A glutamate on an exposed helix sat at the heart of this site, beside a phenylalanine from a neighbouring loop. The target was an SSI family serine proteinase inhibitor from Streptomyces, and the design was a helical minibinder of 63 residues.

Target sequence: MTRRFRRLARTPLLVPVLAALTLAAAAPSPPQSQETRPLGRFRLSLHEGPSPSGRVLARAVLNCFPSDGSTHPHPAQACEVLSRARGDFAALRPHNRPCPMVSRPVTAVAEGTWRGEPRGFAHTYANRCAAETGTARVFALAPSRGRGAG

Starting binder: GDDDDDKSLKAYANHILKRYKKIKKKSKSEEEIKKRMKKMAKNFDDQGQKAYKAVMKRLFPNQ

Folding the sequences together gives this model.
Amino acid sequence: MTRRFRRLARTPLLVPVLAALTLAAAAPSPPQSQETRPLGRFRLSLHEGPSPSGRVLARAVLNCFPSDGSTHPHPAQACEVLSRARGDFAALRPHNRPCPMVSRPVTAVAEGTWRGEPRGFAHTYANRCAAETGTARVFALAPSRGRGAG
Amino acid sequence: GDDDDDKSLKAYANHILKRYKKIKKKSKSEEEIKKRMKKMAKNFDDQGQKAYKAVMKRLFPNQ
Repeated sequence: MTRRFRRLARTPLLVPVLAALTLAAAAPSPPQSQETRPLGRFRLSLHEGPSPSGRVLARAVLNCFPSDGSTHPHPAQACEVLSRARGDFAALRPHNRPCPMVSRPVTAVAEGTWRGEPRGFAHTYANRCAAETGTARVFALAPSRGRGAG
Repeated sequence: GDDDDDKSLKAYANHILKRYKKIKKKSKSEEEIKKRMKKMAKNFDDQGQKAYKAVMKRLFPNQ
């Protein structure tokens, strides 16, 4: 039984091109008003359909304690509700309010931190009313008239 | 640790004072102010409750 010749081709240029993943973590931001950093910081979005990858219907920034720089319509009240849940969106207590029996799914997404700990949330609701009610209005990201979906 | 707790208490106190200013503008009486402040504070965690008690004692010392 003769062995097949294995010829090791020398590749003199192994450029680990995509080892560029090392670039991401190292950029320290210039210090900004560290004394005013919020206890909670979130990006909130509502997406059309049953997936976080759907078209964005609305988004907001929610800063908590203090709420300065928030674009949420009612940031102080949203932060108070989140304080009880310790920044855990899944632990928010739904409001007991009826919603229309309309199936127009939306997906609520939150990404951020609470007291330095990462927080993530994604949940699909039957409609926008259910998303608002189910999150104690933390996902009420537009005036009560709602956004006309473009 | 203790630095994180102190930072949390300060952050809550600042929030409570800002809410007080807004509540005061909308309220017709001290009773209404206290009622709205109490309703707000019911949602706070343990650190928020601690800060609330301290701020209210400072705002309403003769009560």

All structures and binding outcomes here were computer predictions, not measurements.

At the start, the binder's first helix laid A11 and Y12 against target L39 and F65, while its H15 and R19 reached that glutamate, E80. The second helix and the following loop met E80 too. Each step mutated the template, meaning the best design so far.

The first step was F44D, which made the predicted interaction with the target far weaker than the template's. Binder F44, in the loop after the second helix, had rested against target F65 and E80. With aspartate, no reliable complex emerged. Presumably it hurt both to lose a hydrophobic contact and to put a negative charge beside E80.

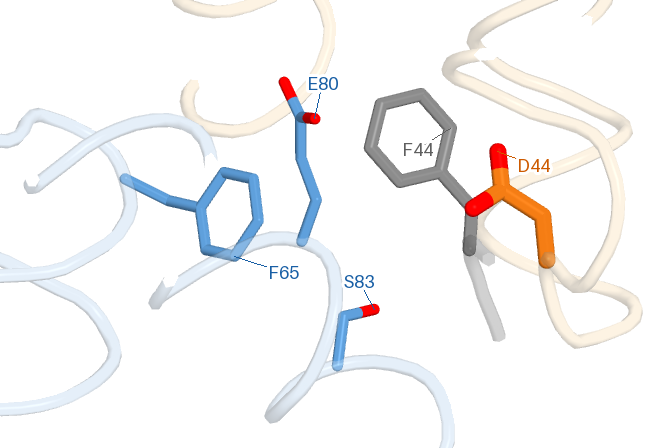
F44D overlaid on the earlier pose, with the old side chain gray, the new one orange, and target F65, E80 and S83 blue. In every panel, a dashed line is a polar contact in that particular model; only those that persist from model to model count as bonds in the text.

Variant F44K came back with a large loss in predicted affinity. Lysine could in principle have paired with target E80, but the binder found no convincing placement. Any such attraction was apparently a poor trade for the ring's nonpolar contact with target F65.

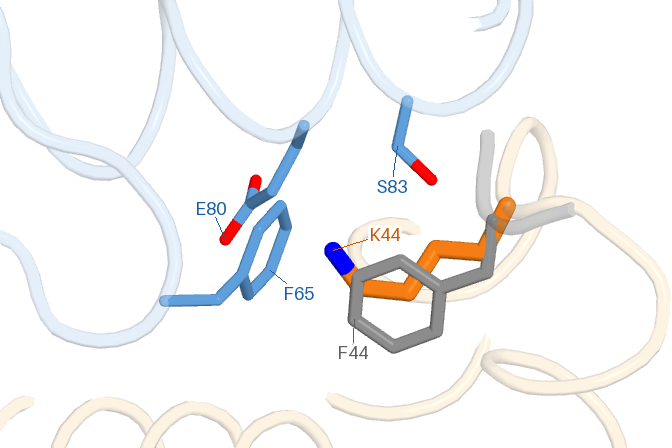
F44K overlaid on the earlier pose, with target F65, E80 and S83.

Honestly, the Y12N mutant looked like a big setback in the prediction. On the binder's first helix, Y12 had lain against target L39, F65 and S83 and hydrogen-bonded to S83. The mutant's binding mode was uncertain. Asparagine can form hydrogen bonds, but was probably too short and polar to cover that patch.

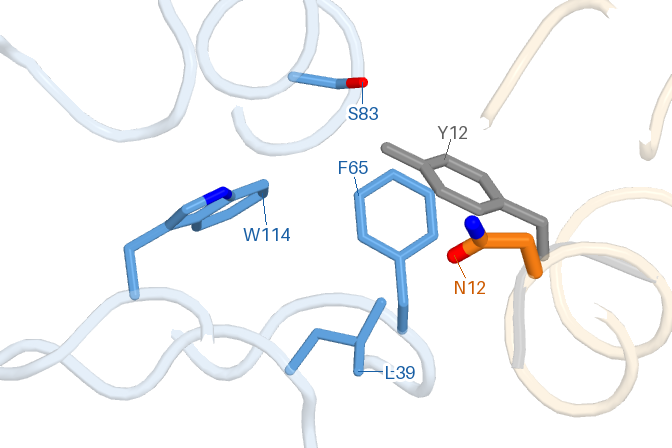
Y12N overlaid on the earlier pose, with target L39, F65, S83 and W114.

Relative to the template, R19Q made the design a poorer predicted binder. R19, further along the binder's first helix, had formed a salt bridge with target E80. Glutamine is shorter and neutral, so losing that charge pair was the likely cause, although the new structure was too uncertain to confirm it.

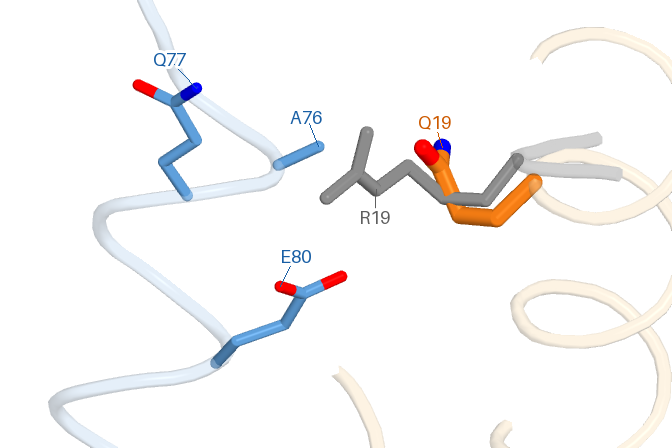
R19Q with target A76, Q77 and E80.

D45P weakened the modelled interaction. Binder D45, in the loop, had used its backbone to hydrogen-bond with target S83, and the mutant gave no trustworthy contacts. Proline lacks an amide hydrogen and restricts backbone angles, either of which could have disturbed that arrangement.

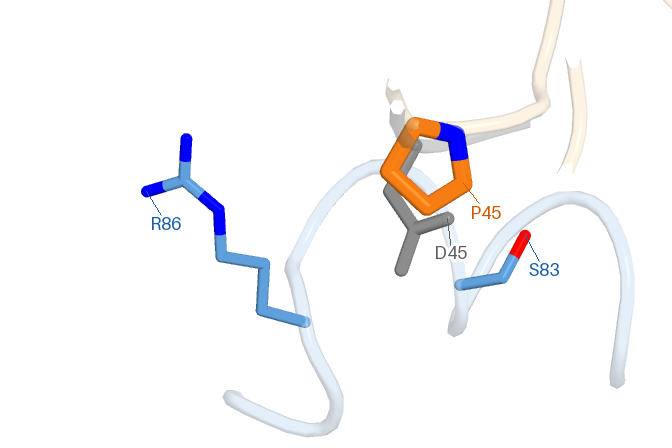
D45P with target S83 and R86.

For R19L, the result was a loss in computed affinity. Leucine suits a helix but cannot replace the binder's salt bridge to target E80, and the complex became poorly defined. A nonpolar side chain seemed no substitute for the charge.

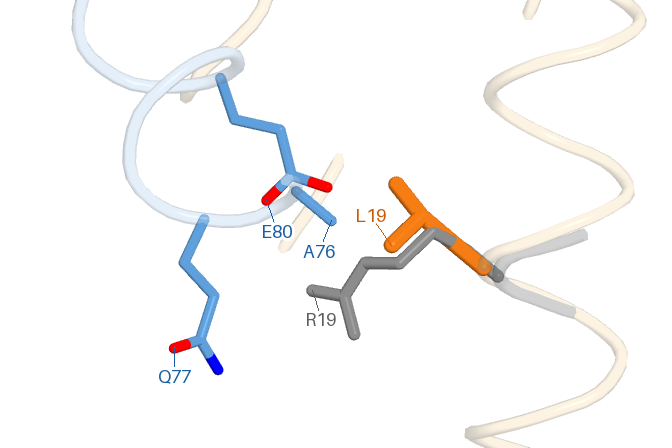
R19L overlaid on the earlier pose, with target A76, Q77 and E80.

The M40H mutant looked like a move backward in predicted binding. M40, on the binder's second helix, had leaned on target E80, whereas histidine could not be placed with confidence. Glutamate has a nonpolar stem beneath its charge, and flexible methionine may have fitted along it better than a rigid, polar ring.

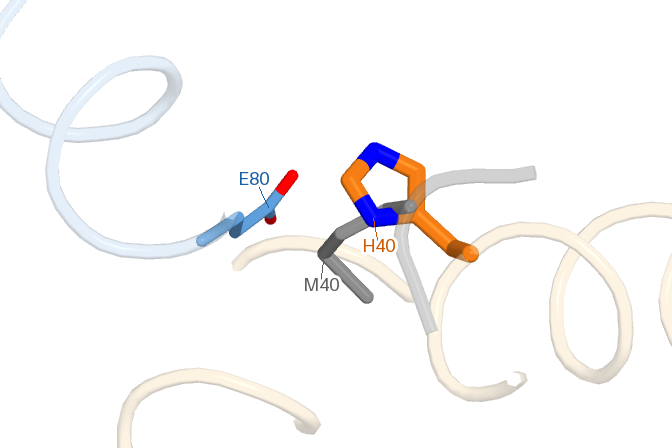
M40H with target E80.

R19W gave what was expected to be a poorer binder than the template. It removed the arginine that paired with target E80 and left no dependable docking. Since a large aromatic side chain had now fallen short too, bulk alone was unlikely to be what binder position 19 supplied.

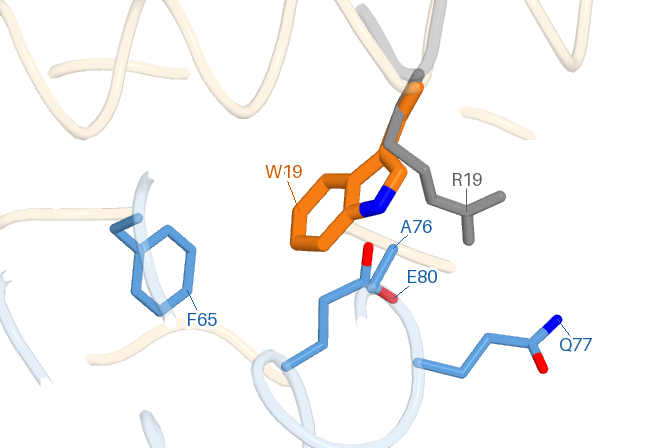
R19W overlaid on the earlier pose, with target F65, A76, Q77 and E80.

With M40Q, the computed interaction was weaker than the template's. Glutamine is close to methionine in length and flexibility, yet the binder's contact with target E80 gave way to an unsettled interface. That suggested the nonpolar character of methionine mattered.

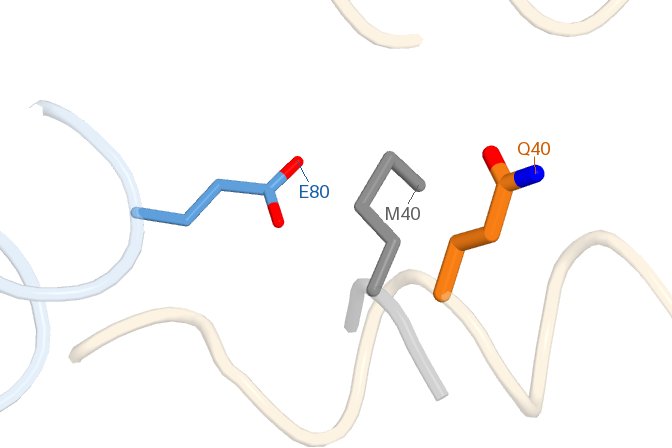
M40Q with target E80.

Variant F44S showed a large drop in predicted affinity. Serine offered little to fill the space the binder's ring had occupied against target F65 and E80, and no clear bound arrangement remained. Because serine is neutral, this step pointed to lost hydrophobic packing as a problem it shared with aspartate and lysine.

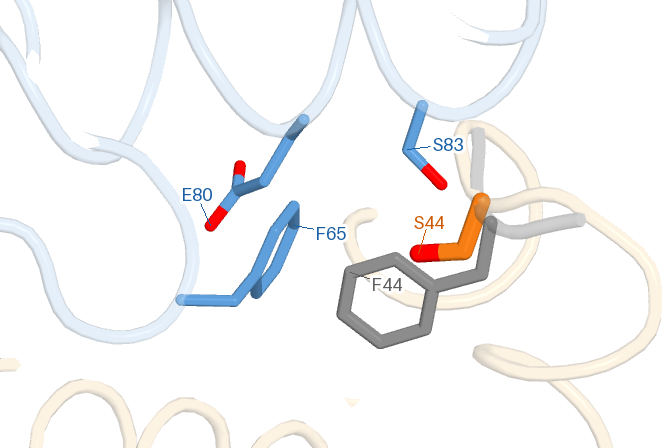
F44S overlaid on the earlier pose, with target F65, E80 and S83.

As modelled, N43T looked like a turn for the worse. Binder N43, at the end of the second helix, had touched target E80 and shared a backbone-to-backbone hydrogen bond with target R84. The mutant's contacts were unreliable, but threonine branches close to the backbone and may have strained that helical turn.

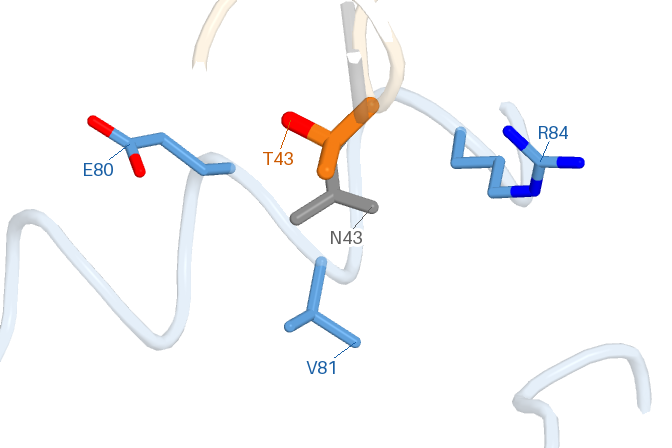
N43T with target E80, V81 and R84.

N43F left the design a poorer binder in the calculation. Where the binder's asparagine had met target E80 and R84, phenylalanine gave no well-defined fit. Its ring was perhaps too large or rigid to sit so near the target helix.

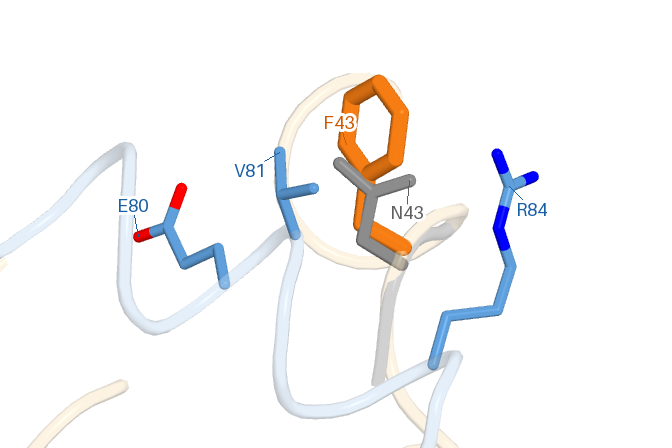
N43F with target E80, V81 and R84.

N43L made the predicted interaction stronger, and this variant became the template. Binder L43 kept both the packing against target E80 and the backbone hydrogen bond to R84, so the contacts alone did not explain the gain. Leucine favors helices more than asparagine or threonine does and is smaller than phenylalanine, so it may have steadied the helix end while presenting a nonpolar surface that fitted.

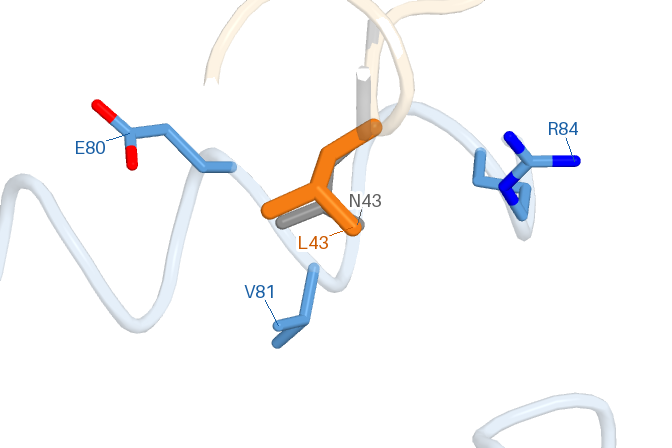
N43L with target E80, V81 and R84.

Variant Y12D, built on the L43 template, suffered a large loss in computed affinity. The binder gave up the tyrosine that had covered target L39 and F65 and bonded to S83, and its position became uncertain. As with asparagine, a short polar side chain seemed badly matched to this largely hydrophobic patch.

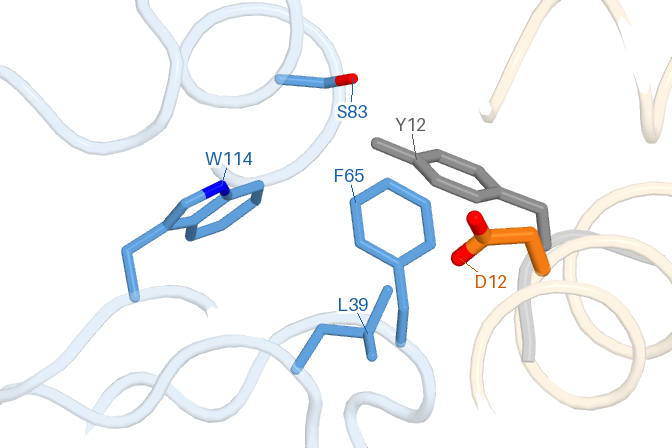
Y12D overlaid on the earlier pose, with target L39, F65, S83 and W114.

Frankly, M40E looked like a major setback for predicted binding. It put a carboxylate where the binder's methionine had rested on target E80, and no credible complex resulted. Repulsion between the two glutamates would explain why the penalty was heavier than for histidine or glutamine.

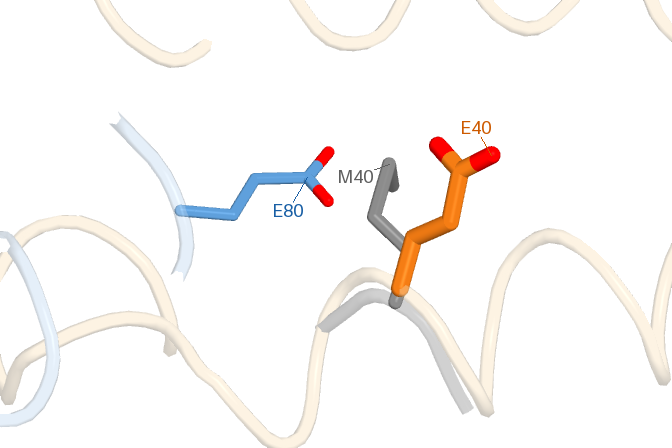
M40E with target E80.

Compared with the template, A11E produced a poorer predicted binder. A11, on the binder's first helix, had tucked against target L39 and F65. The glutamate still touched F65 but exchanged L39 for target P66. A longer, charged side chain probably suited this hydrophobic spot less well than alanine's methyl group.

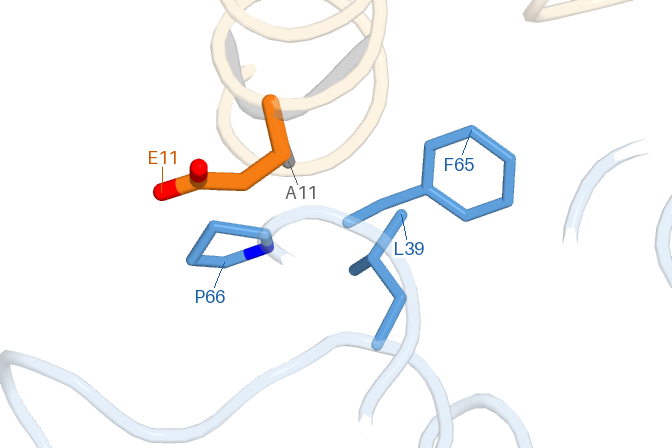
A11E with target L39, F65 and P66.

K7R strengthened the modelled interaction and was carried forward alongside N43L. Binder K7, early in the first helix, had made no lasting contact with the target, whereas arginine hydrogen-bonded to the backbone of target R37. The charge was unchanged, so the benefit plausibly came from arginine's longer reach and its broad, hydrogen-donating tip.

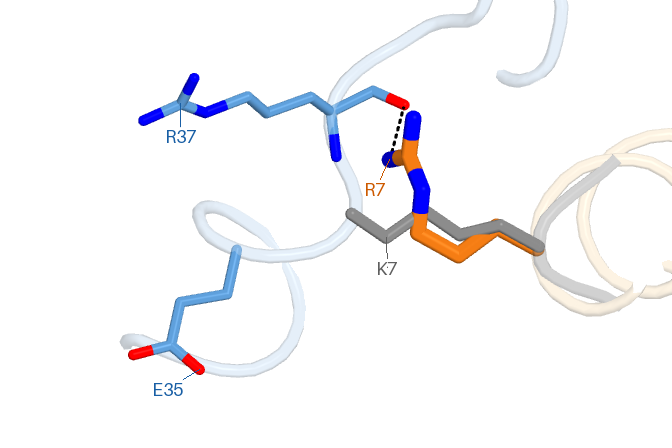
K7R, with the old binder overlaid on the new pose, and target E35 and R37.

Variant D3R showed essentially no change in predicted affinity, and the template stayed as it was. Near the binder's N terminus, neither aspartate nor arginine engaged the target consistently. A salt bridge appeared elsewhere, between binder D45 and target R115, without bringing a net benefit.

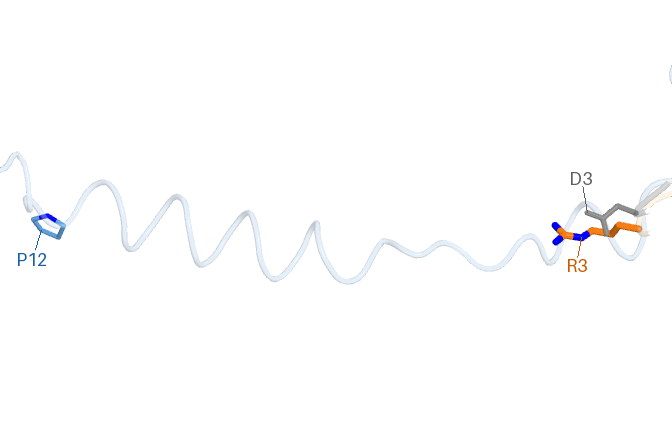
D3R with target P12.

Honestly, the F44L mutant looked like an improvement in the prediction, and it was kept. Leucine sat against target F65 and E80, as phenylalanine had. Meanwhile target R115 gained a hydrogen bond with binder S8 (a contact also seen in the starting design) and a salt bridge with binder D45, and lost its salt bridge with binder D5. Unlike aspartate, lysine and serine, leucine preserved a hydrophobic surface, and its smaller size may have let the loop settle better. The D45 bridge was unlikely to be the whole explanation, since it had also formed with D3R.

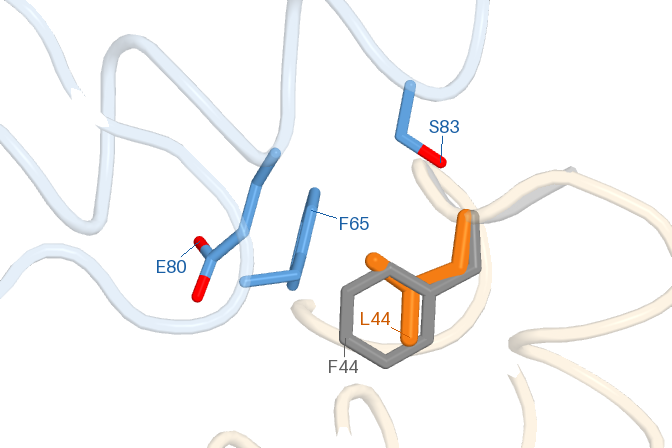
F44L with target F65, E80 and S83.

The best design overall combined K7R, N43L and F44L. It was predicted to bind far better than the starting design, with a confidently modelled interface.

Final binder: GDDDDDRSLKAYANHILKRYKKIKKKSKSEEEIKKRMKKMAKLLDDQGQKAYKAVMKRLFPNQ

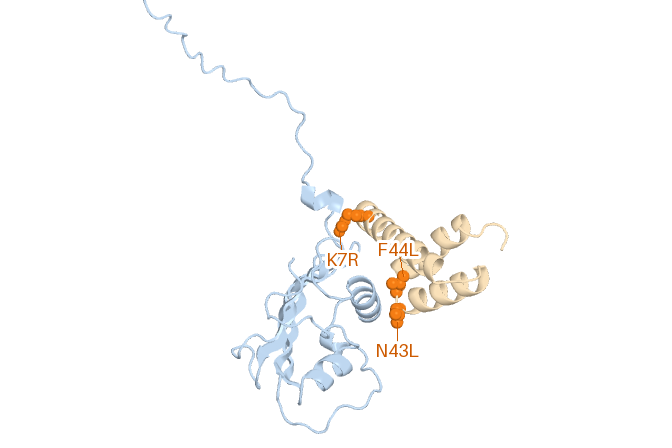
The whole final complex, with the target pale blue, the binder pale orange, and the K7R, N43L and F44L side chains as orange spheres.

Taken together, the predictions favored a binder that covered target L39 and F65 with nonpolar surface and surrounded target E80 with both packing and polar partners. On the binder's first helix, that meant a small alanine at 11, tyrosine at 12, a positively charged arginine at 19 for E80, and arginine at 7 to reach the backbone of target R37. On the second helix and loop, it meant flexible, nonpolar methionine at 40 and leucine at 43 and 44, with the backbones of 43 and 45 bonded to target R84 and S83, respectively.

Binder H15 also lay against target F65, A76 and E80 and hydrogen-bonded to E80, while binder K18 and D46 paired with target D68 and R86. Those positions were never mutated, so their preferences remained untested.

What the predictions disfavored most was a polar or charged residue at binder position 44, a short polar one at 12, or an acid at 40 facing target E80. Smaller but clear penalties came with giving up the arginine at 19, or with glutamate at 11, histidine or glutamine at 40, threonine or phenylalanine at 43, and proline at 45.